The target is an exonuclease domain-containing protein.

Target sequence: MSPLTWPESLFVVDVEGNGANPPDLVEVAAIPMQAGMPQPDGARSWLIRPPEPIAGRISRIHGITNDMVADAPLWDEVAGDVADVLKNAWICAHSASVEYRVLTRHMPTWQPAGVIDTLRLARATFPGHKAFGLDALITHTRISLDDVAGTRHRAAYDAHATGLLLHHLASHYDMWEAMVVKAVPPGMPGLPEPEPEEDTLW

Starting minibinder sequence: MKYEDFEEKMLKLDADQFIKFTFLYWDYKLDKDKMSKKKLKNLQEGIKEILNEFREQAKDLGDKELEEYIEKLLKEVS

Predicted starting complex, target first:
């Protein structure tokens, strides 16, 4: 297995919402990847006070309560910091269409350098497999989460787990370009451009 | 089956993916007429990917009412 040429700036991201229709942000996490490994020591997390309360049914899933966000900053107070962290970066997420749309909606002048969807990548990597939720893939790949801090469904925990999944999936590919054609969702940035012919005749 | 029944079932079966579904589905329901054709197609593909997983879960449980509701949603977003 040869090392892939990883981008210098790649973050695994995860978002959590309040259960509104459409959901408002209550948590964002970004964990940097270096040479294909998630770096939890560099993780950034933001709690956000949403414009509408967190629905009880959703709070029971991720554990974020209305009391926890009552004194949290509004999105507009953290948006600049989030955009600075993610400036010109690739992002990775499980079902990454969600994070891409949510983040571009909340930061309209921001675009990632590319988008890696671990769910799509897993479908391409394990074509006979049936369950592509994060928990099912962690079980299938036998990735240990014993060293992942926090609790399942919190953004930083889920981002760290997704980063470990990306590390595992990447081991099936020899070239970055071969992996990203399987992983970048339609219409999102990151697909390699065709190489020009070496001998260009006009 | 109503949407609220579908929500209750999916939060029990696959809460993480249901929450992700809601980020996309309600964008589609509320804003589909304000999107470019390319953006709409990409959103539809994202929603259908998650709905197809939900359909397989409904089949594995033998829950035909849930399966039929998911088929209805798939037709809606096609």
């Amino acid at each position: 297995m040869s090392p892939l040429t990883w981008p210098e700036s790649l973050f695994v991201v995860d978002v959590e919402g309040n259960g509104a229709n459409p959901p408002d942000l209550v948590e964002v996490a970004a964990i940097p990847m270096q040479a294909g490994m998630p770096q939890p020591d560099g993780a950034r997390s933001w709690l956000i006070r949403p414009p509408e309360p967190i629905a009880g049914r959703i709070s029971r899933i991720h554990g974020i309560t209305n009391d926890m966000v009552a004194d949290a900053p509004l999105w507009d107070e953290v948006a600049g910091d989030v955009a600075d962290v993610l400036k010109n970066a690739w992002i990775c997420a499980h079902s990454a269409s969600v994070e891409y749309r949510v983040l571009t909606r909340h930061m309209p002048t921001w675009q990632p350098a590319g988008v890696i969807d671990t769910l799509r990548l897993a479908r391409a990597t394990f074509p006979g497999h049936k369950a592509f939720g994060l928990d099912a893939l962690i079980t299938h790949t036998r990735i240990s989460l014993d060293d992942v801090a926090g609790t399942r469904h919190r953004a930083a925990y889920d981002a760290h787990a997704t980063g470990l999944l990306l590390h595992h999936l990447a081991s099936h590919y020899d070239m970055w370009e071969a992996m990203v054609v399987k992983a970048v969702p339609p219409g999102m940035p990151g697909l390699p451009e065709p190489e020009p012919e070496e001998d260009t005749l006009w | 089956m109503k949407y609220e029944d579908f929500e209750e079932k999916m939060l029990k079966l696959d809460a993480d993916q249901f929450i992700k579904f809601t980020f996309l589905y309600w964008d589609y329901k509320l804003d589909k007429d304000k999107m470019s054709k390319k953006k709409l197609k990409n959103l539809q593909e994202g929603i259908k990917e998650i709905l197809n997983e939900f359909r397989e879960q409904a089949k594995d449980l033998g829950d035909k009412e849930l399966e039929e509701y998911i088929e209805k949603l798939l037709k809606e977003v096609s």

All structures and binding effects described here are computed predictions, and none has been measured.

Round 1 makes two substitutions in binder helix 2, I19H and D27G, and the variant ranks lower than the start. Histidine leaves the isoleucine's hydrophobic partners, target I58 and I61, to lie against E16 and G17 and hydrogen-bond to the G17 backbone. Glycine gives up the aspartate's salt bridge with target R105 and may loosen the helix. Either change could be responsible, and neither is kept.

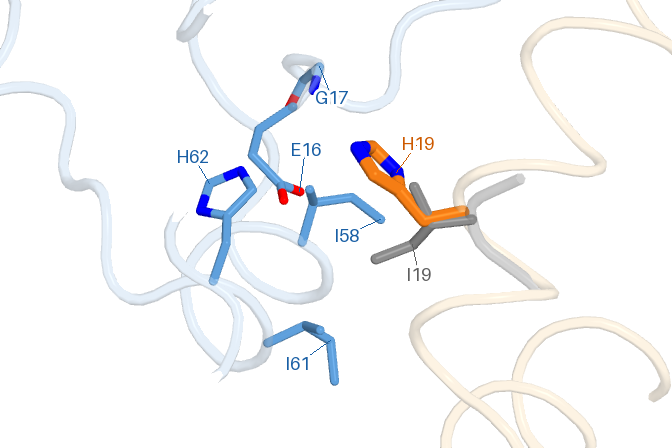
Binder I19H, with the old side chain in gray, the new one in orange, and target E16, G17, I58, I61 and H62 in blue. Each close-up shows one of several predicted models, with close polar atoms joined by dashes; the text follows the consensus of the predictions, so the two can differ.

Round 2 tries W26S in helix 2, and the ranking is essentially unchanged. Tryptophan rests on target loop residues N21 and P22 and hydrogen-bonds to N21, whereas serine reaches only P22. The N21 contact therefore appears dispensable here. The start remains the best design so far.

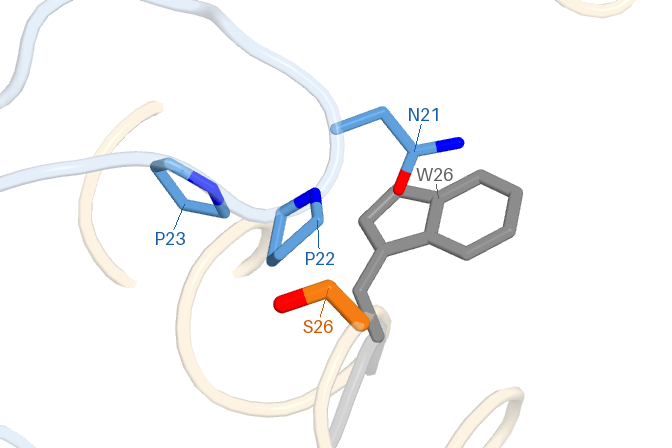
Binder W26S beside target N21, P22 and P23.

In round 3, K20E in helix 2 is predicted to impair binding. Lysine forms salt bridges with target D14 and E99, hydrogen-bonds to the H94 backbone and lies along V98. Glutamate keeps the V98 contact but brings a negative charge close to both acids, which probably repel it. Although binder D16 gains a contact with target H153, the substitution is dropped.

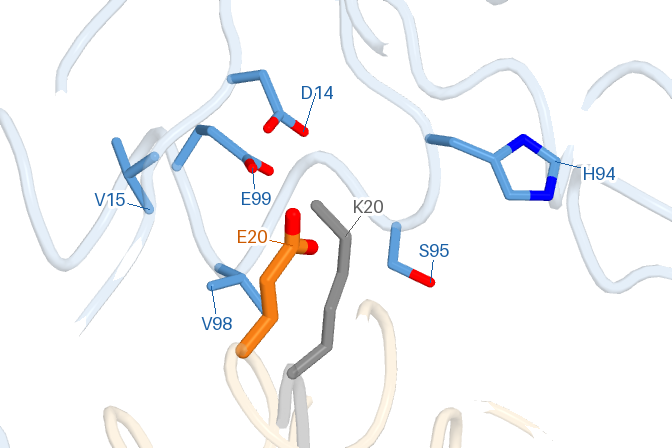
Binder K20E among target D14, H94, V98 and E99.

Round 4 tests K20R at the same position, and the modelled interaction gets weaker. Arginine sits against target S95 and V98 without the lysine's salt bridges or backbone hydrogen bond, and binder Q17 loses its hydrogen bond to target S95. Positive charge alone seems insufficient, perhaps because the broader guanidinium group cannot settle where the amine does. K20 stays.

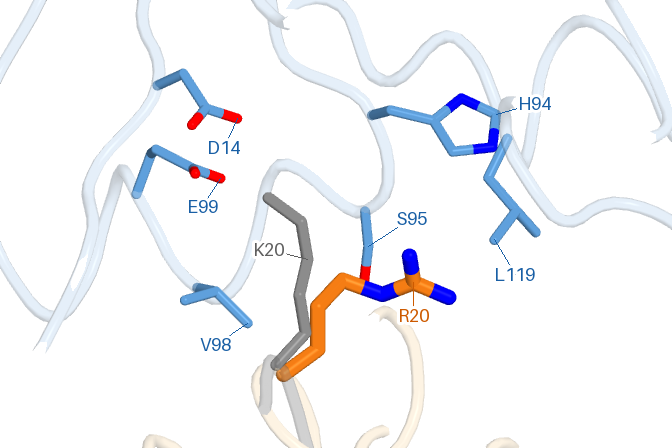
Binder K20R with target D14, H94, S95, V98 and E99.

Round 5 introduces F23V in helix 2, and the predicted effect is strongly negative. The phenylalanine ring spans a largely nonpolar patch formed by target V15, G17, P23, V98 and V102. Valine reaches only P23 and V98, probably leaving much of that space unfilled, and is not kept.

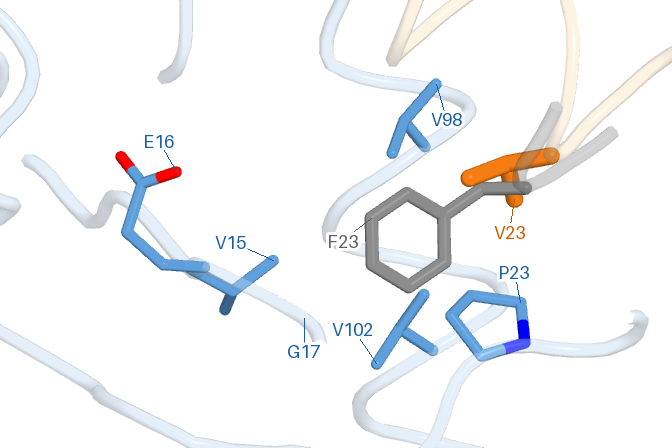
Binder F23V facing target V15, G17, P23, V98 and V102.

Round 6 pairs F23L in helix 2 with L43P in helix 3, and the variant ranks far lower. It cannot be placed reliably on the target, so its contacts are unknown. Leucine removes the aromatic ring, while proline may disrupt helix 3 even though L43 only grazes target R101. The effects cannot be separated, and both substitutions are discarded.

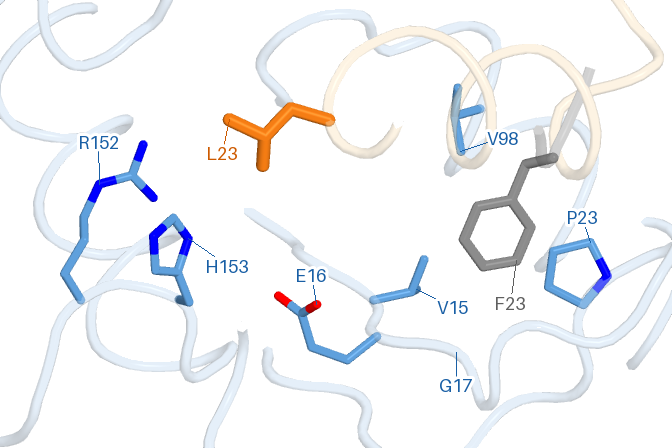
Binder F23L, with the variant overlaid on the earlier design's pose, near target V15, G17, P23 and V98.

With F23M in round 7, the design is expected to be a weaker binder. Methionine touches target V15, E16, P23 and V98 but misses the ring's contacts with G17 and V102. The penalty is smaller than with valine, suggesting that a long, flexible side chain fills part of the space. F23 is retained.

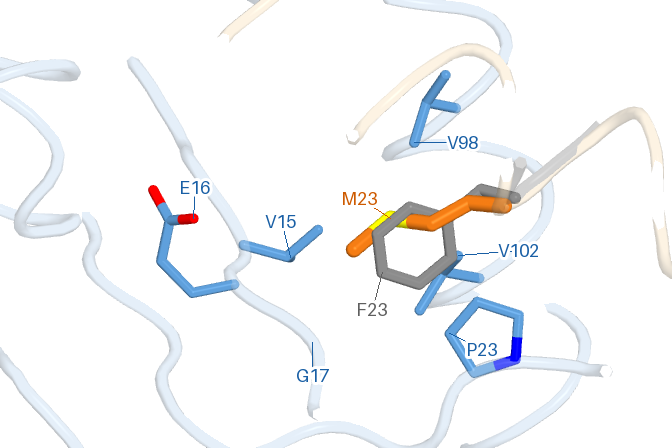
Binder F23M against target V15, E16, G17, P23, V98 and V102.

Round 8 places E7V in helix 1, with a neutral predicted effect. Valine loses the glutamate's salt bridge and nearly all its contact with target R57, but neighbouring binder E8 takes over the pairing, which may compensate. Binder F23 also trades target V15 for D24, and binder D16 meets target H153. The substitution is not carried forward.

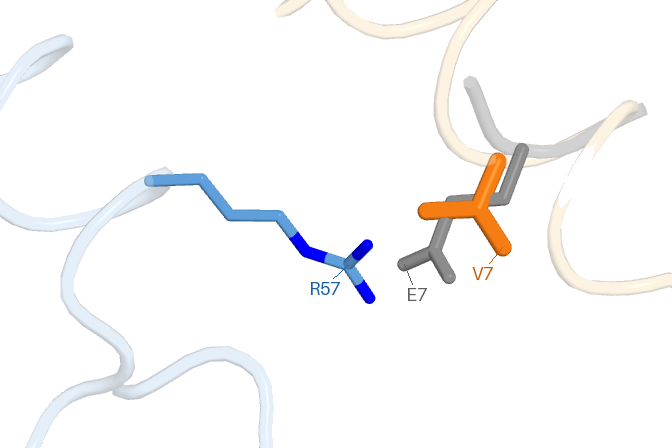
Binder E7V next to target R57.

Round 9 tries K20I in helix 2, and the predicted effect is negative. Isoleucine lies against target S95 and V98 but cannot pair with D14 or E99, and binder F23 loses touch with target V15. Like glutamate and arginine, it lacks the lysine's polar network, the likely common cause of their lower ranks. The start is still the best design so far.

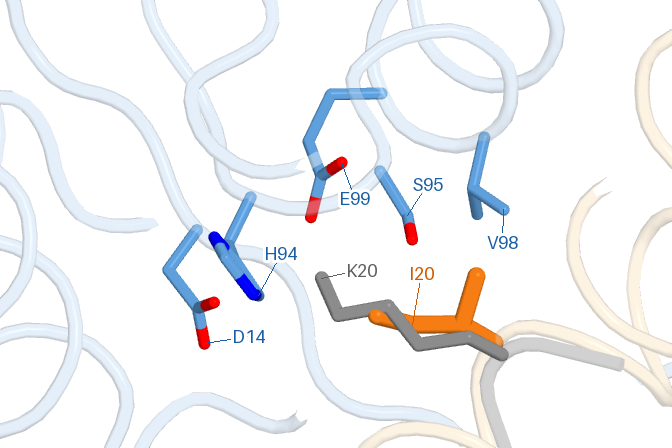
Binder K20I among target D14, H94, S95, V98 and E99.

In round 10, E45K in helix 3 leaves the modelled interaction about the same. Glutamate has no lasting partner on the target, while lysine reaches target P186, and binder F23 adds a contact with target E16. Tolerance of a charge reversal suggests a peripheral position, and E45 stays.

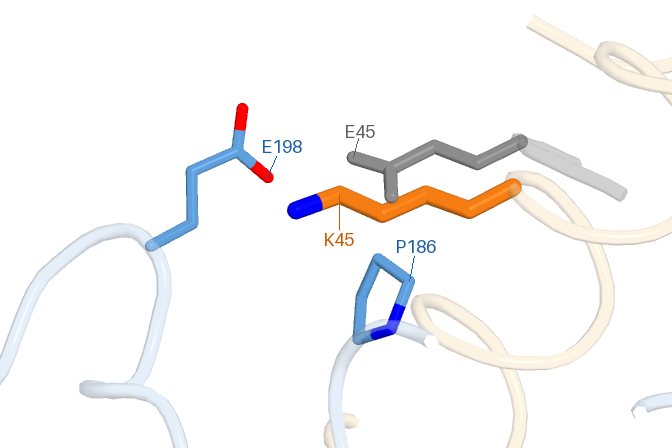
Binder E45K near target P186 and E198.

Round 11 introduces Q17M in helix 2, which is predicted to improve binding. Glutamine hydrogen-bonds to target S95, whereas methionine rests against S95 and extends to L119. Covering that leucine with a nonpolar side chain plausibly outweighs the lost hydrogen bond. The Q17M variant becomes the best design so far.

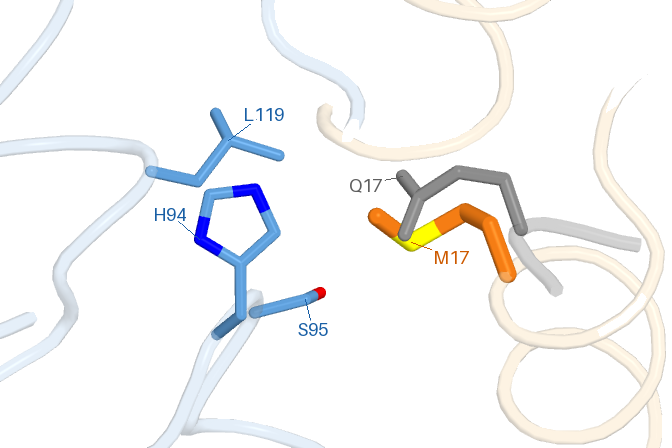
Binder Q17M beside target H94, S95 and L119.

Round 12 adds W26L in helix 2 and E53I in helix 3, and the modelled interaction gets much weaker. Leucine still touches target N21 but loses the hydrogen bond to it and the contact with P22. In the best design so far, binder E53 forms a salt bridge with target R123, leans on F132 and hydrogen-bonds to the F132 and G133 backbone; isoleucine only brushes R123 and F132. Binder L11 and L24 also lose target I58 and R101, respectively, while binder I19 gains target I61. Neither substitution can be blamed alone, and both are dropped.

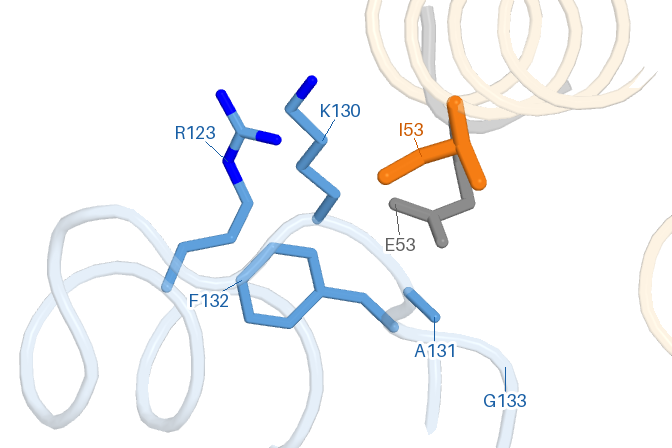
Binder E53I with target R123 and the loop from K130 to G133.

Round 13 combines N42L and E53M in helix 3, and the variant ranks about level with the best design so far. Either residue at position 42 only skims target P186 and G187. Methionine exchanges the glutamate's polar interactions for contact with target L119, and binder E49 no longer lies against target R120. The new hydrophobic contact may offset these losses, so the E53 network does not appear indispensable. Neither substitution is adopted.

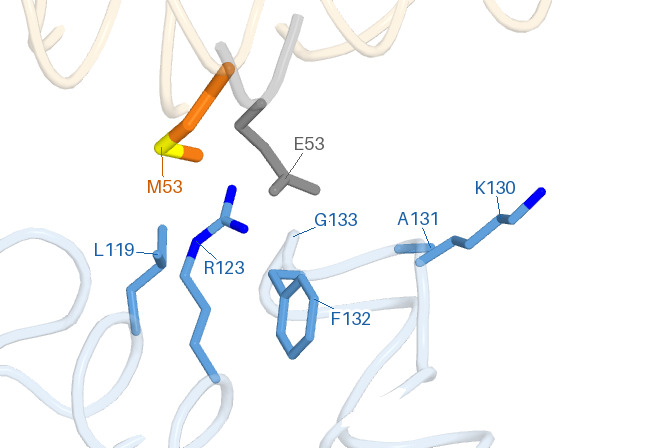
Binder E53M near target L119, R123, F132 and G133.

Round 14 makes F23L and W26H in helix 2, giving what is expected to be a much weaker binder. Of the ring's broad footprint, leucine retains only target P23 and V98. Histidine touches target N21 without the hydrogen bond or the P22 contact. Elsewhere, binder L11 loses target I58 and binder I19 gains target I61. The single substitutions at these positions point to the missing phenylalanine as the likelier cause, though F23L is not tested alone. The pair is discarded.

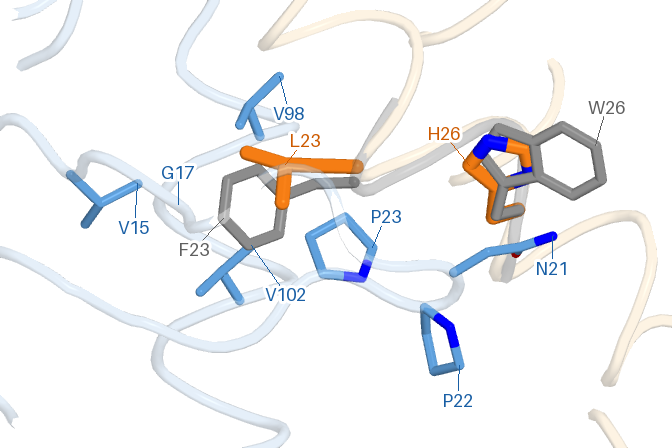
Binder F23L and W26H facing target V15, G17, N21, P22, P23, V98 and V102.

In round 15, D31Y in helix 2 has no clear predicted effect. Although D31 pairs with target R105 at the start, it has no persistent target contact in the best design so far, so there is probably little to lose. Tyrosine hardly reaches target P22, and binder T22 gains a contact with target P23. D31 stays.

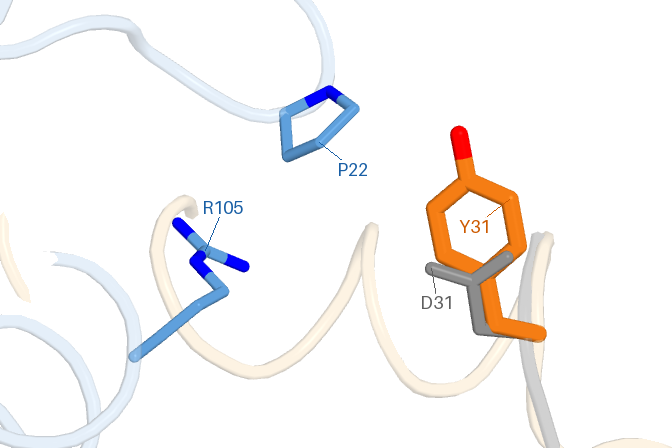
Binder D31Y near target P22 and R105.

Round 16 tries I19M in helix 2, and the modelled interaction gets stronger. Isoleucine at this stage contacts only target I58, while methionine covers I58 and I61; binder T22 also meets target P23. The longer, unbranched side chain probably fits this hydrophobic helix face more closely. I19M joins Q17M in the best design so far.

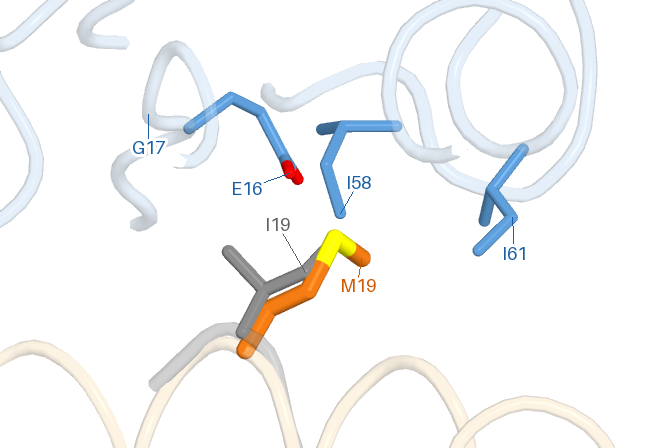
Binder I19M with target E16, G17, I58 and I61.

Round 17 pairs D27E in helix 2 with K39S in helix 3, and the variant ranks higher. Glutamate keeps the aspartate's salt bridge with target R105 and, being longer, also pairs with R101. Where lysine scarcely meets target R101, serine hydrogen-bonds to it through both side chain and backbone. Either or both may help by holding that arginine, and both are kept.

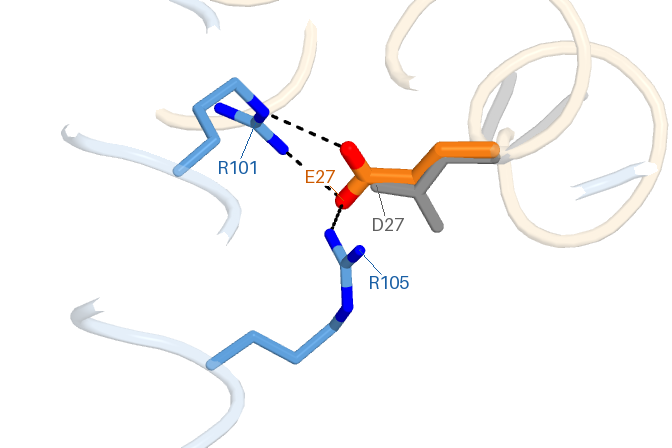
Binder D27E beside target R101 and R105.

The best design overall carries Q17M, I19M, D27E and K39S. It ranks far higher than the start, and its interface is predicted with confidence.

Final sequence: MKYEDFEEKMLKLDADMFMKFTFLYWEYKLDKDKMSKKSLKNLQEGIKEILNEFREQAKDLGDKELEEYIEKLLKEVS

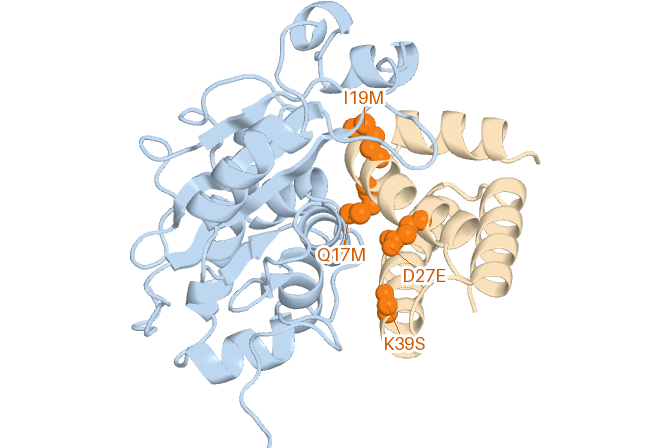
The final complex, with the target in pale blue, the binder in pale orange and the side chains that differ from the start as orange spheres.

The predictions favor a binder whose helix 2 carries the interface, anchored by F23 and K20. Position 23 is best served by an aromatic ring spanning target V15, G17, P23, V98 and V102, and position 20 by a lysine reaching target D14, E99 and the H94 backbone. Around these, methionines suit position 17, against target L119, and position 19, against target I58 and I61. Glutamate at 27 together with serine at 39 suits the basic patch of target R101 and R105.

Binder positions 7, 31 and 45 tolerate the substitutions tried. Positions 26 and 53 need more care, since W26S and the N42L/E53M pair are tolerated while W26L with E53I ranks far lower. The predictions argue against nonaromatic replacements for F23, against acidic, hydrophobic or even arginine replacements for K20 and, less certainly because they appear only in pairs, against histidine at 19 and glycine or proline within the helices.